Client: My target is a cytochrome c from the Bacteroidota/Chlorobiota group, and the binder is a nanobody, numbered sequentially along its chain. How does the starting design sit?

Target: MPAAKQKIDQQIAQGRYLIMIGGCNDCHTPGFDVSGGKMPESEWLTGSSMGFKGPWGTSYPLNLRMLINSMTEDSWVEYARSTKGAPPMPWWALHTMSKSDLSAIYKFVKSLGVKGEAAPAIVLPNETPKTPYILFEPVFPSK

Starting nanobody: EVQLVESGGGVVQPGGSLRLSCVASRISPIAFQMAWYRQTPGNQRDWLATIEVAKDTSYADSVKGRFTVSRDNAKNTVYLQMNSLRPEDTALYYCRDQNGLYWGQGTLVTVSS

Computed backbone of the complex, before any changes:
Amino acid sequence: MPAAKQKIDQQIAQGRYLIMIGGCNDCHTPGFDVSGGKMPESEWLTGSSMGFKGPWGTSYPLNLRMLINSMTEDSWVEYARSTKGAPPMPWWALHTMSKSDLSAIYKFVKSLGVKGEAAPAIVLPNETPKTPYILFEPVFPSK
Amino acid sequence: EVQLVESGGGVVQPGGSLRLSCVASRISPIAFQMAWYRQTPGNQRDWLATIEVAKDTSYADSVKGRFTVSRDNAKNTVYLQMNSLRPEDTALYYCRDQNGLYWGQGTLVTVSS
């Protein structure tokens, strides 16, 4: 294969690996944990309508195939390294990733293409979501 | 459905300033994270700045120190103050609801002598 295509294929493989070990599928791919991690790639990273409810309100795992495919690679890298968003997404993990790792993630997600719909909008703390949700707050047992 | 309407674009000389506005309607609650992007013909959109509902901000290196994003949650409005404008800032500017991934229709900024 031409050297340029071989490098891109290696970046896609690296991106796939980072998506798996980074746990992106755990929240951004509906049913991934129930399947034991055995969902086909065609179904990965489409976002979820399962909310995460806490003091911030109710947040939703974004459709990464829509988000990432809608921006340039350089924009994705800058965004991922600096953005601040809602819990429970581990934004500090994105901030820690190297530029080359984020670029590899971009190439992998780009290779999957766009699929699915946008995740629901955030719900403010004083409102009840109309979607299913996980209560993401510590519960302290009584004495 | 969310509707986002940008305004405030126009023609300005290099070194000038503009303030863009983005009004969100038909959404309750206000989007947790709002963002500004820009697009030149033939290219995908470039991320510029993000602001949370709690008003924390992040910026792309190309605009840091020159652009300031802010929000007025009571008015459901996000602003982009653009200072020290350069010809390369000429683009169609979009706001976006980053949680629901909705786009506005854009407002054109032209920086030229």

Consultant: The structures and outcomes here come from a structural model and are plausible but untested predictions. Framework residues 44 to 47 lie along the target's N69 to Y79. CDR1 and CDR2 meet the target loop around K84, while CDR3 reaches target L67, S70 and A118.

Client: Binder F32 rests on target G85, A86 and I122, and R96 hydrogen-bonds to target S70. What happens to binding with F32L+R96S?

Consultant: It probably deteriorates sharply. The model finds no reliable placement for the variant. Both side chains shrink, so lost packing, lost reach or both could be responsible.

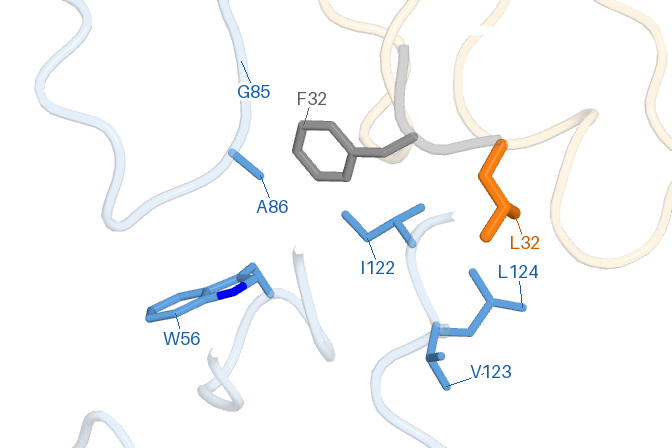
F32L near target G85, A86 and I122, with the old side chain gray, the new one orange and target residues blue. Dashes in these pictures mark polar contacts in a single prediction; some don't hold up in repeat predictions, and the text doesn't count them.

Client: Binder S58 touches target S82 and hydrogen-bonds to its backbone, while D97 grazes target A121. Is predicted binding enhanced by S58Q+R96W+D97W?

Consultant: No, it is predicted to be greatly diminished, with no dependable pose. Two adjacent tryptophans may be too bulky, though any of the swaps could contribute.

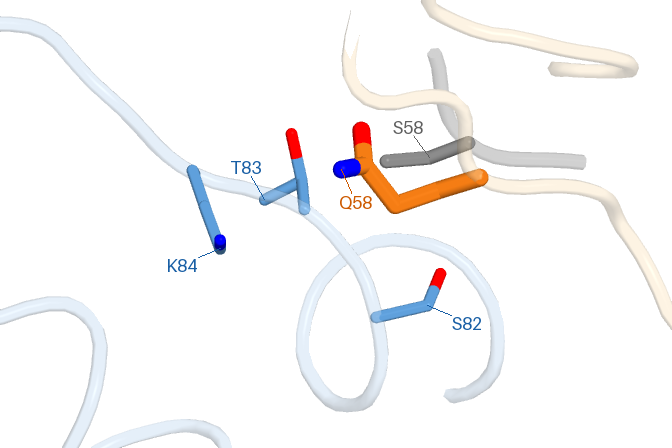
S58Q beside target S82, T83 and K84.

Client: Binder D56 lies against target K84, near S58's contact with target S82. Is D56W+S58N expected to lose affinity?

Consultant: Yes, much of its predicted affinity is lost, and its placement is uncertain. Removing a negative charge beside a lysine may hurt, as may enlarging position 58.

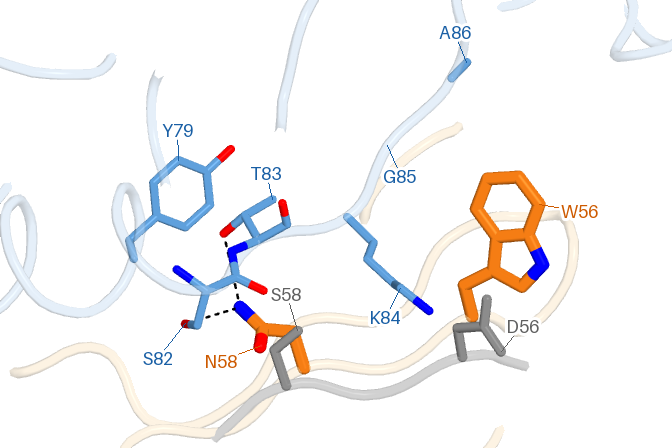
D56W and S58N along the target's S82 to A86.

Client: Binder A31 just brushes target I122. Would A31F+S58E, which also replaces the serine on target S82, be predicted to bind weaker or stronger?

Consultant: Far weaker, most likely. No convincing pose emerges. Both swaps add bulk, so crowding is one possible explanation.

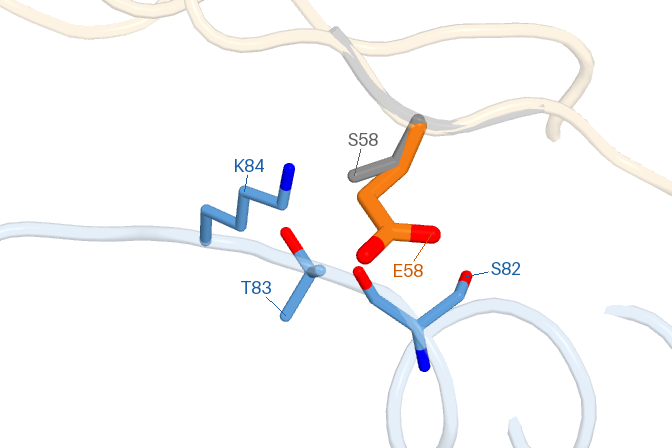
S58E, laid onto the earlier design's pose, near target S82, T83 and K84.

Client: Binder T50 lightly touches target Y79 and T83, Y59 has no stable contact, and R96 bonds to target S70. What happens with T50V+Y59T+R96I?

Consultant: Binding probably deteriorates badly, and the model cannot settle on a placement. Isoleucine cannot supply arginine's hydrogen bond, but the other swaps remain suspects too.

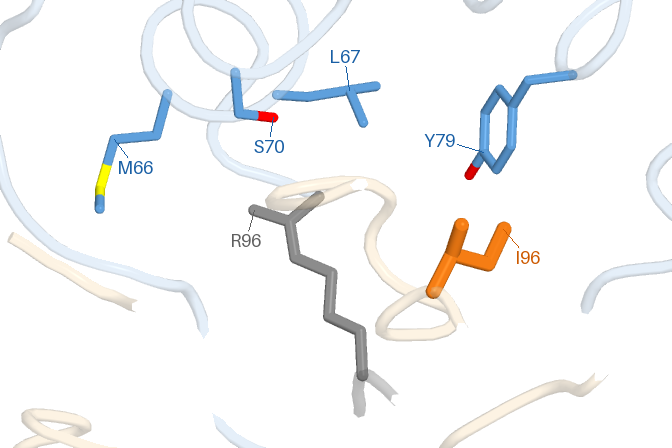
R96I among target M66, L67, S70 and Y79.

Client: Binder I30 skims target I122 and L124, and N99 skims target L62, A119, P120 and I122. Is modelled binding enhanced by I30R+N99Q?

Consultant: Yes, predicted binding is enhanced, making this the best design so far. R30 forms a salt bridge with target E127. Q99 hydrogen-bonds to the backbone of target Y60 and P120 and nestles against L62, A121 and I122. Longer polar side chains seem to reach partners the old ones missed, though their shares cannot be separated.

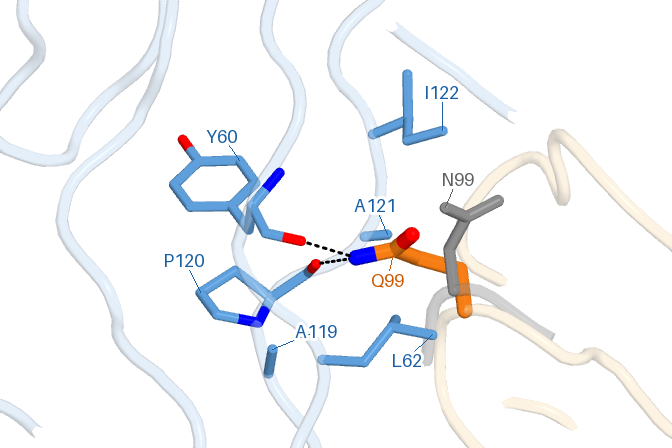
N99Q among target Y60, L62, P120 and I122.

Client: From that design, is P29N+R30I+F32I predicted to lose affinity? P29 has no lasting contact, R30 pairs with target E127, and F32 covers target G85, A86 and I122.

Consultant: Yes, affinity is expected to fall. N29 stays clear of the target, I30 only grazes target L124, and I32 keeps just target I122. Binder Q98 gains a hydrogen bond to target Y79, while L101 leaves target A118. The missing salt bridge and reduced loop coverage plausibly explain the decline.

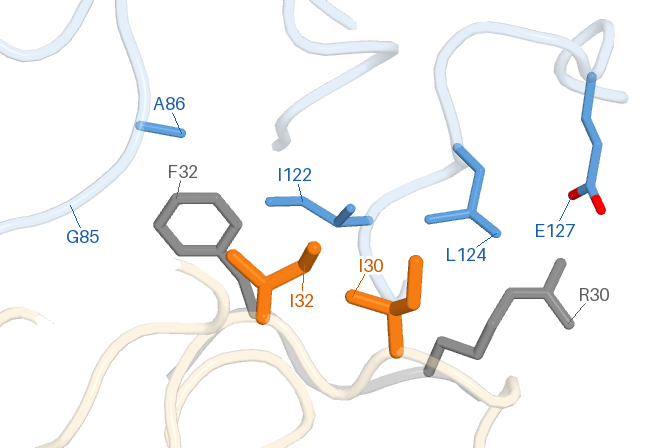
F32I and R30I near target G85, A86, I122 and E127.

Client: In the best design so far, S58 rests on target S82, and G100 hardly touches target A118 and A119. Would S58F+G100F be expected to bind weaker or stronger?

Consultant: Much weaker, most likely, with no trustworthy pose. Either small residue may occupy a space unsuited to a rigid ring.

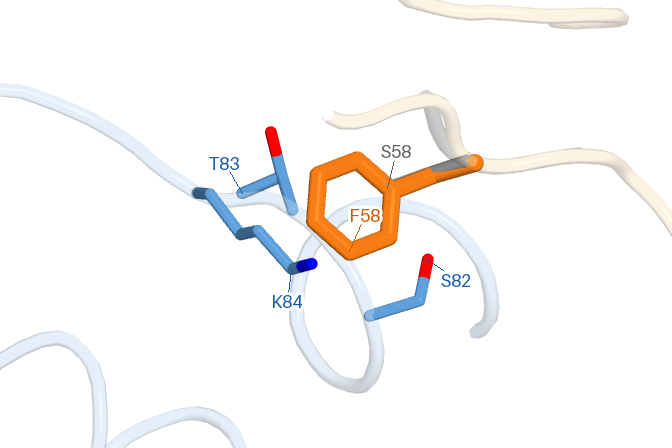
S58F, laid onto the earlier design's pose, beside target S82, T83 and K84.

Client: Binder D56 meets target K84, Q98 brushes target L62, L67 and Y79, and L101 packs against target M66, L67 and A118. What happens with D56G+Q98T+L101P?

Consultant: Binding probably deteriorates severely, leaving the placement unresolved. Proline may distort CDR3 and give up leucine's hydrophobic contact, while glycine has no side chain to offer the lysine.

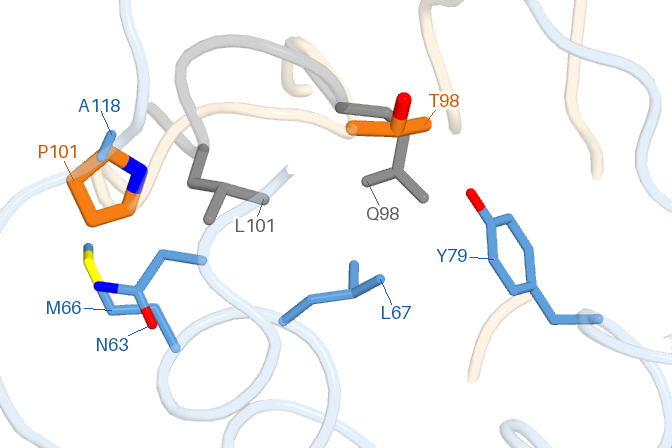
L101P and Q98T, laid onto the earlier design's pose, near target M66, L67, Y79 and A118.

Client: Binder Q33 hydrogen-bonds to target Y79, T83 and the K84 backbone, and G100 sits by target A118 and A119. Is computed binding enhanced by Q33Y+G100Y?

Consultant: No, the prediction is greatly diminished binding and no reliable pose. Either tyrosine might be too large for its site.

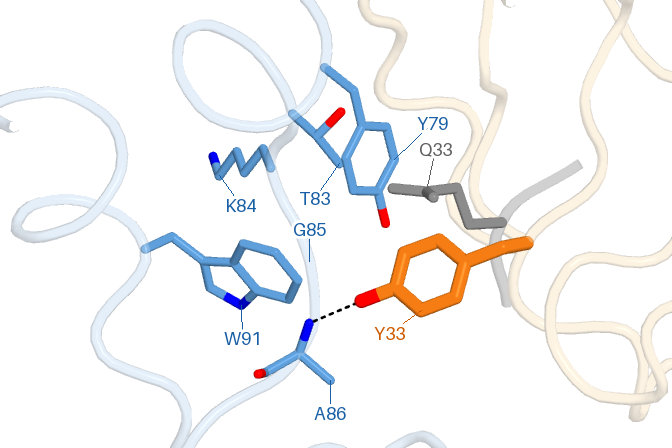
Q33Y near target Y79, T83 and K84.

Client: Is P29T+S58T+L101F expected to lose affinity? P29 makes no steady contact, S58 touches target S82, and L101 lies on target M66, L67 and A118.

Consultant: Yes, a large loss is predicted, again without a settled pose. The swaps look conservative, but a branch at 58 or a ring at 101 could upset a close fit.

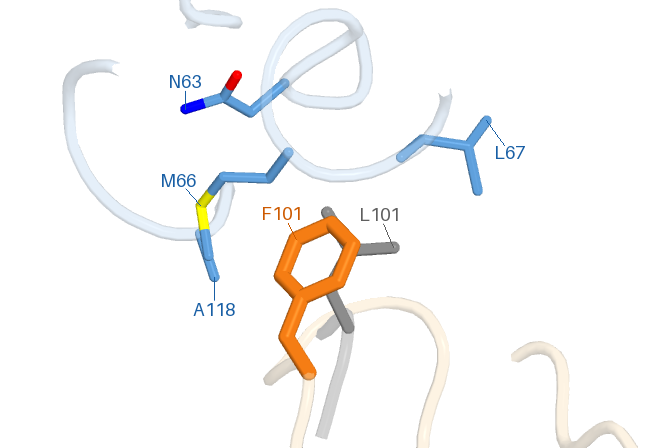
L101F among target N63, M66, L67 and A118.

Client: P29 still has no partner, Q33 has its bonds to target Y79, T83 and K84, and S58 meets target S82. Would P29Y+Q33L+S58A be predicted to bind weaker or stronger?

Consultant: Much stronger, most likely, so it becomes the best design so far. Y29 makes no steady contact, L33 packs against target T83, and A58 stays on target S82. Binder T50 gains a hydrogen bond to target T83, while Q99 loses its bond to target P120. Q33's bonds are evidently dispensable here. Compact nonpolar residues may seat this loop better, but no swap can take sole credit.

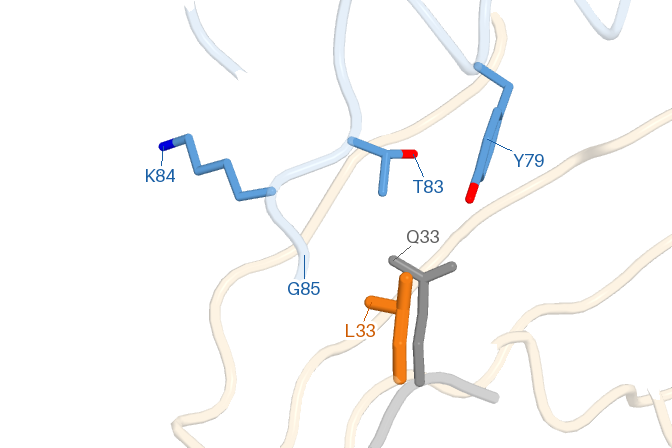
Q33L beside target Y79, T83, K84 and G85.

Client: In this new design, F32 still covers target G85, A86 and I122, and R96 bonds to target S70. What happens with F32L+R96Y?

Consultant: Binding probably deteriorates steeply, and no credible pose remains. This echoes F32L+R96S, but since both change both positions, the blame cannot be divided.

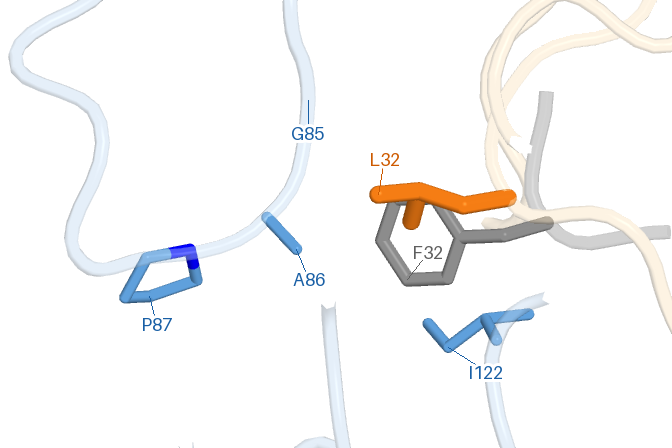
F32L near target G85, A86, P87 and I122.

Client: A31 now has no stable contact, D56 only grazes target K84, and G100 grazes target A118 and A119. Is predicted binding enhanced by A31L+D56S+G100L?

Consultant: No, it is computed to be greatly diminished. L31 finds no partner, S56 still grazes target K84, L100 packs against target A121, and Q99 regains its bond to target P120. These contacts do not explain the drop.

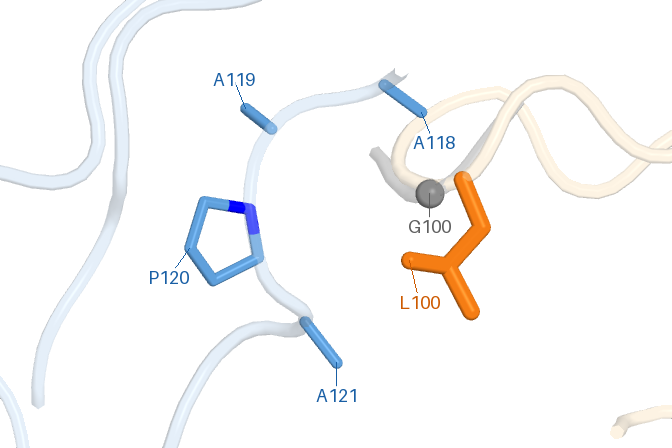
G100L along the target's A118 to A121.

Client: Binder T50 now lies against target Y79 and T83 and hydrogen-bonds to T83, and R96 keeps its bond to target S70. Is T50V+R96I expected to lose affinity?

Consultant: Yes, predicted affinity falls heavily, with no dependable placement. Valine matches threonine's shape but lacks its hydroxyl, so both swaps remove a hydrogen-bonding group, and either loss may matter.

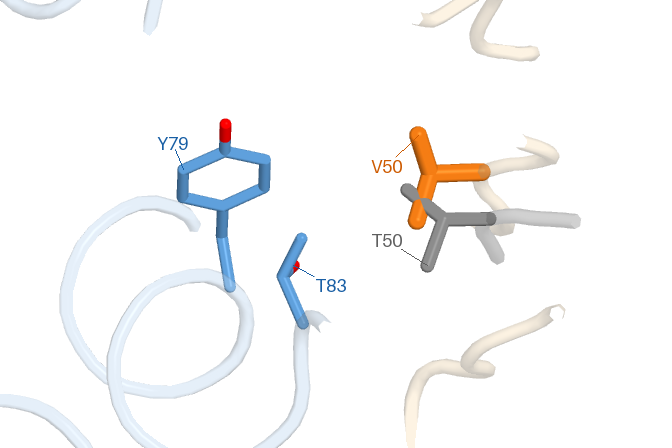
T50V beside target Y79 and T83.

Client: Binder Q98 now hydrogen-bonds to target Y79, and G100 remains near target A118 and A119. Would Q98F+G100Y be expected to bind weaker or stronger?

Consultant: Far weaker, most likely, and the pose is uncertain. Phenylalanine cannot make that bond, and two new rings may crowd CDR3.

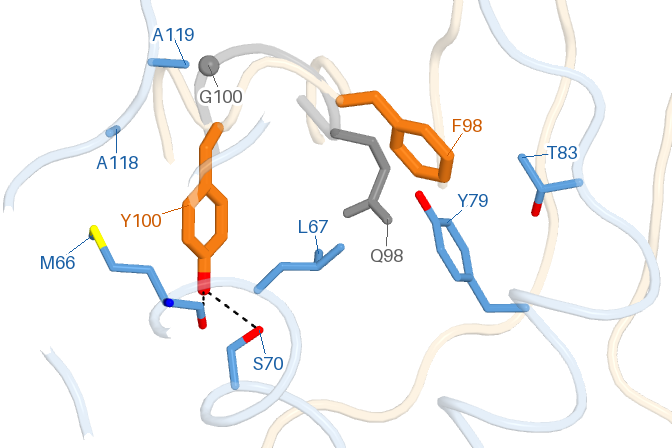
Q98F and G100Y near target L67, Y79, A118 and A119.

Client: With F32 on target G85, A86 and I122, and G100 barely reaching target A118 and A119, what happens with F32Y+G100L?

Consultant: Binding probably improves, and both swaps are kept. Y32 preserves the ring's contacts, L100 packs against target A121, and Q99 recovers its bond to the target's P120 backbone. Binder Q44 loses its contacts with target N69, M71 and Y106. The added CDR3 packing may help. G100L also appears in the much poorer A31L+D56S+G100L, which suggests the trouble there involves position 31 or 56.

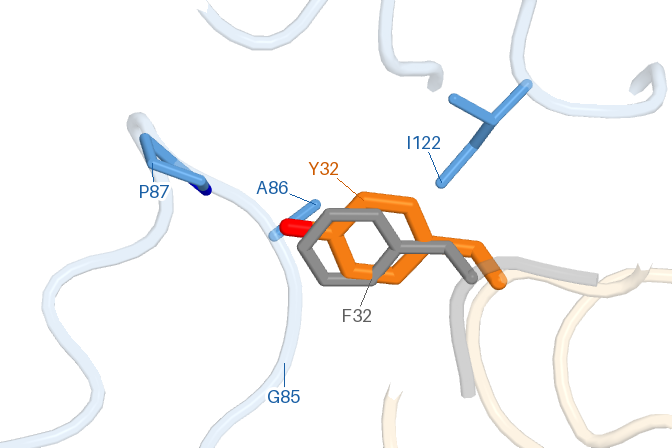
F32Y against target G85, A86, P87 and I122.

Client: Which design is best overall?

Consultant: That last variant, carrying P29Y+I30R+F32Y+Q33L+S58A+N99Q+G100L. It is predicted to bind far better than the start, with a confidently modelled interface.

Final nanobody: EVQLVESGGGVVQPGGSLRLSCVASRISYRAYLMAWYRQTPGNQRDWLATIEVAKDTAYADSVKGRFTVSRDNAKNTVYLQMNSLRPEDTALYYCRDQQLLYWGQGTLVTVSS

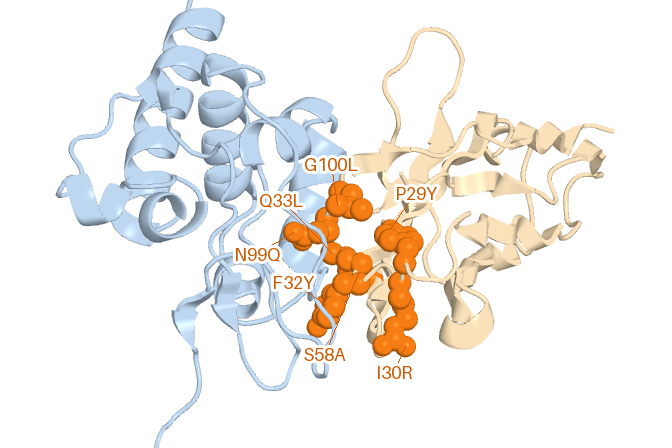
The whole final complex, with the target pale blue, the binder pale orange and side chains that differ from the start as orange spheres.

Client: What does this target want from a binder?

Consultant: Along the target's S82 to A86 loop, the predictions favor a close fit: an aromatic ring at binder position 32, leucine at 33, threonine's hydroxyl at 50 for target T83, and a small residue at 58. In CDR3 they favor R96 for target S70, Q99 for the backbone of target Y60 and P120, and leucines at 100 and 101 for target A121, M66 and L67. Framework Y37 and W47 cover target M71, with W47 also on target E78 and Y79. Arginine suits position 30, though it ends up resting on target L124 without its salt bridge. The contacts reveal no role for Y29.

The predictions argue against replacing R96, D56 or L101, enlarging 31, putting anything larger than serine at 58, removing the ring at 32, or adding one at 100. Every swap comes in combination, so these are patterns across variants, with no single swap's effect established.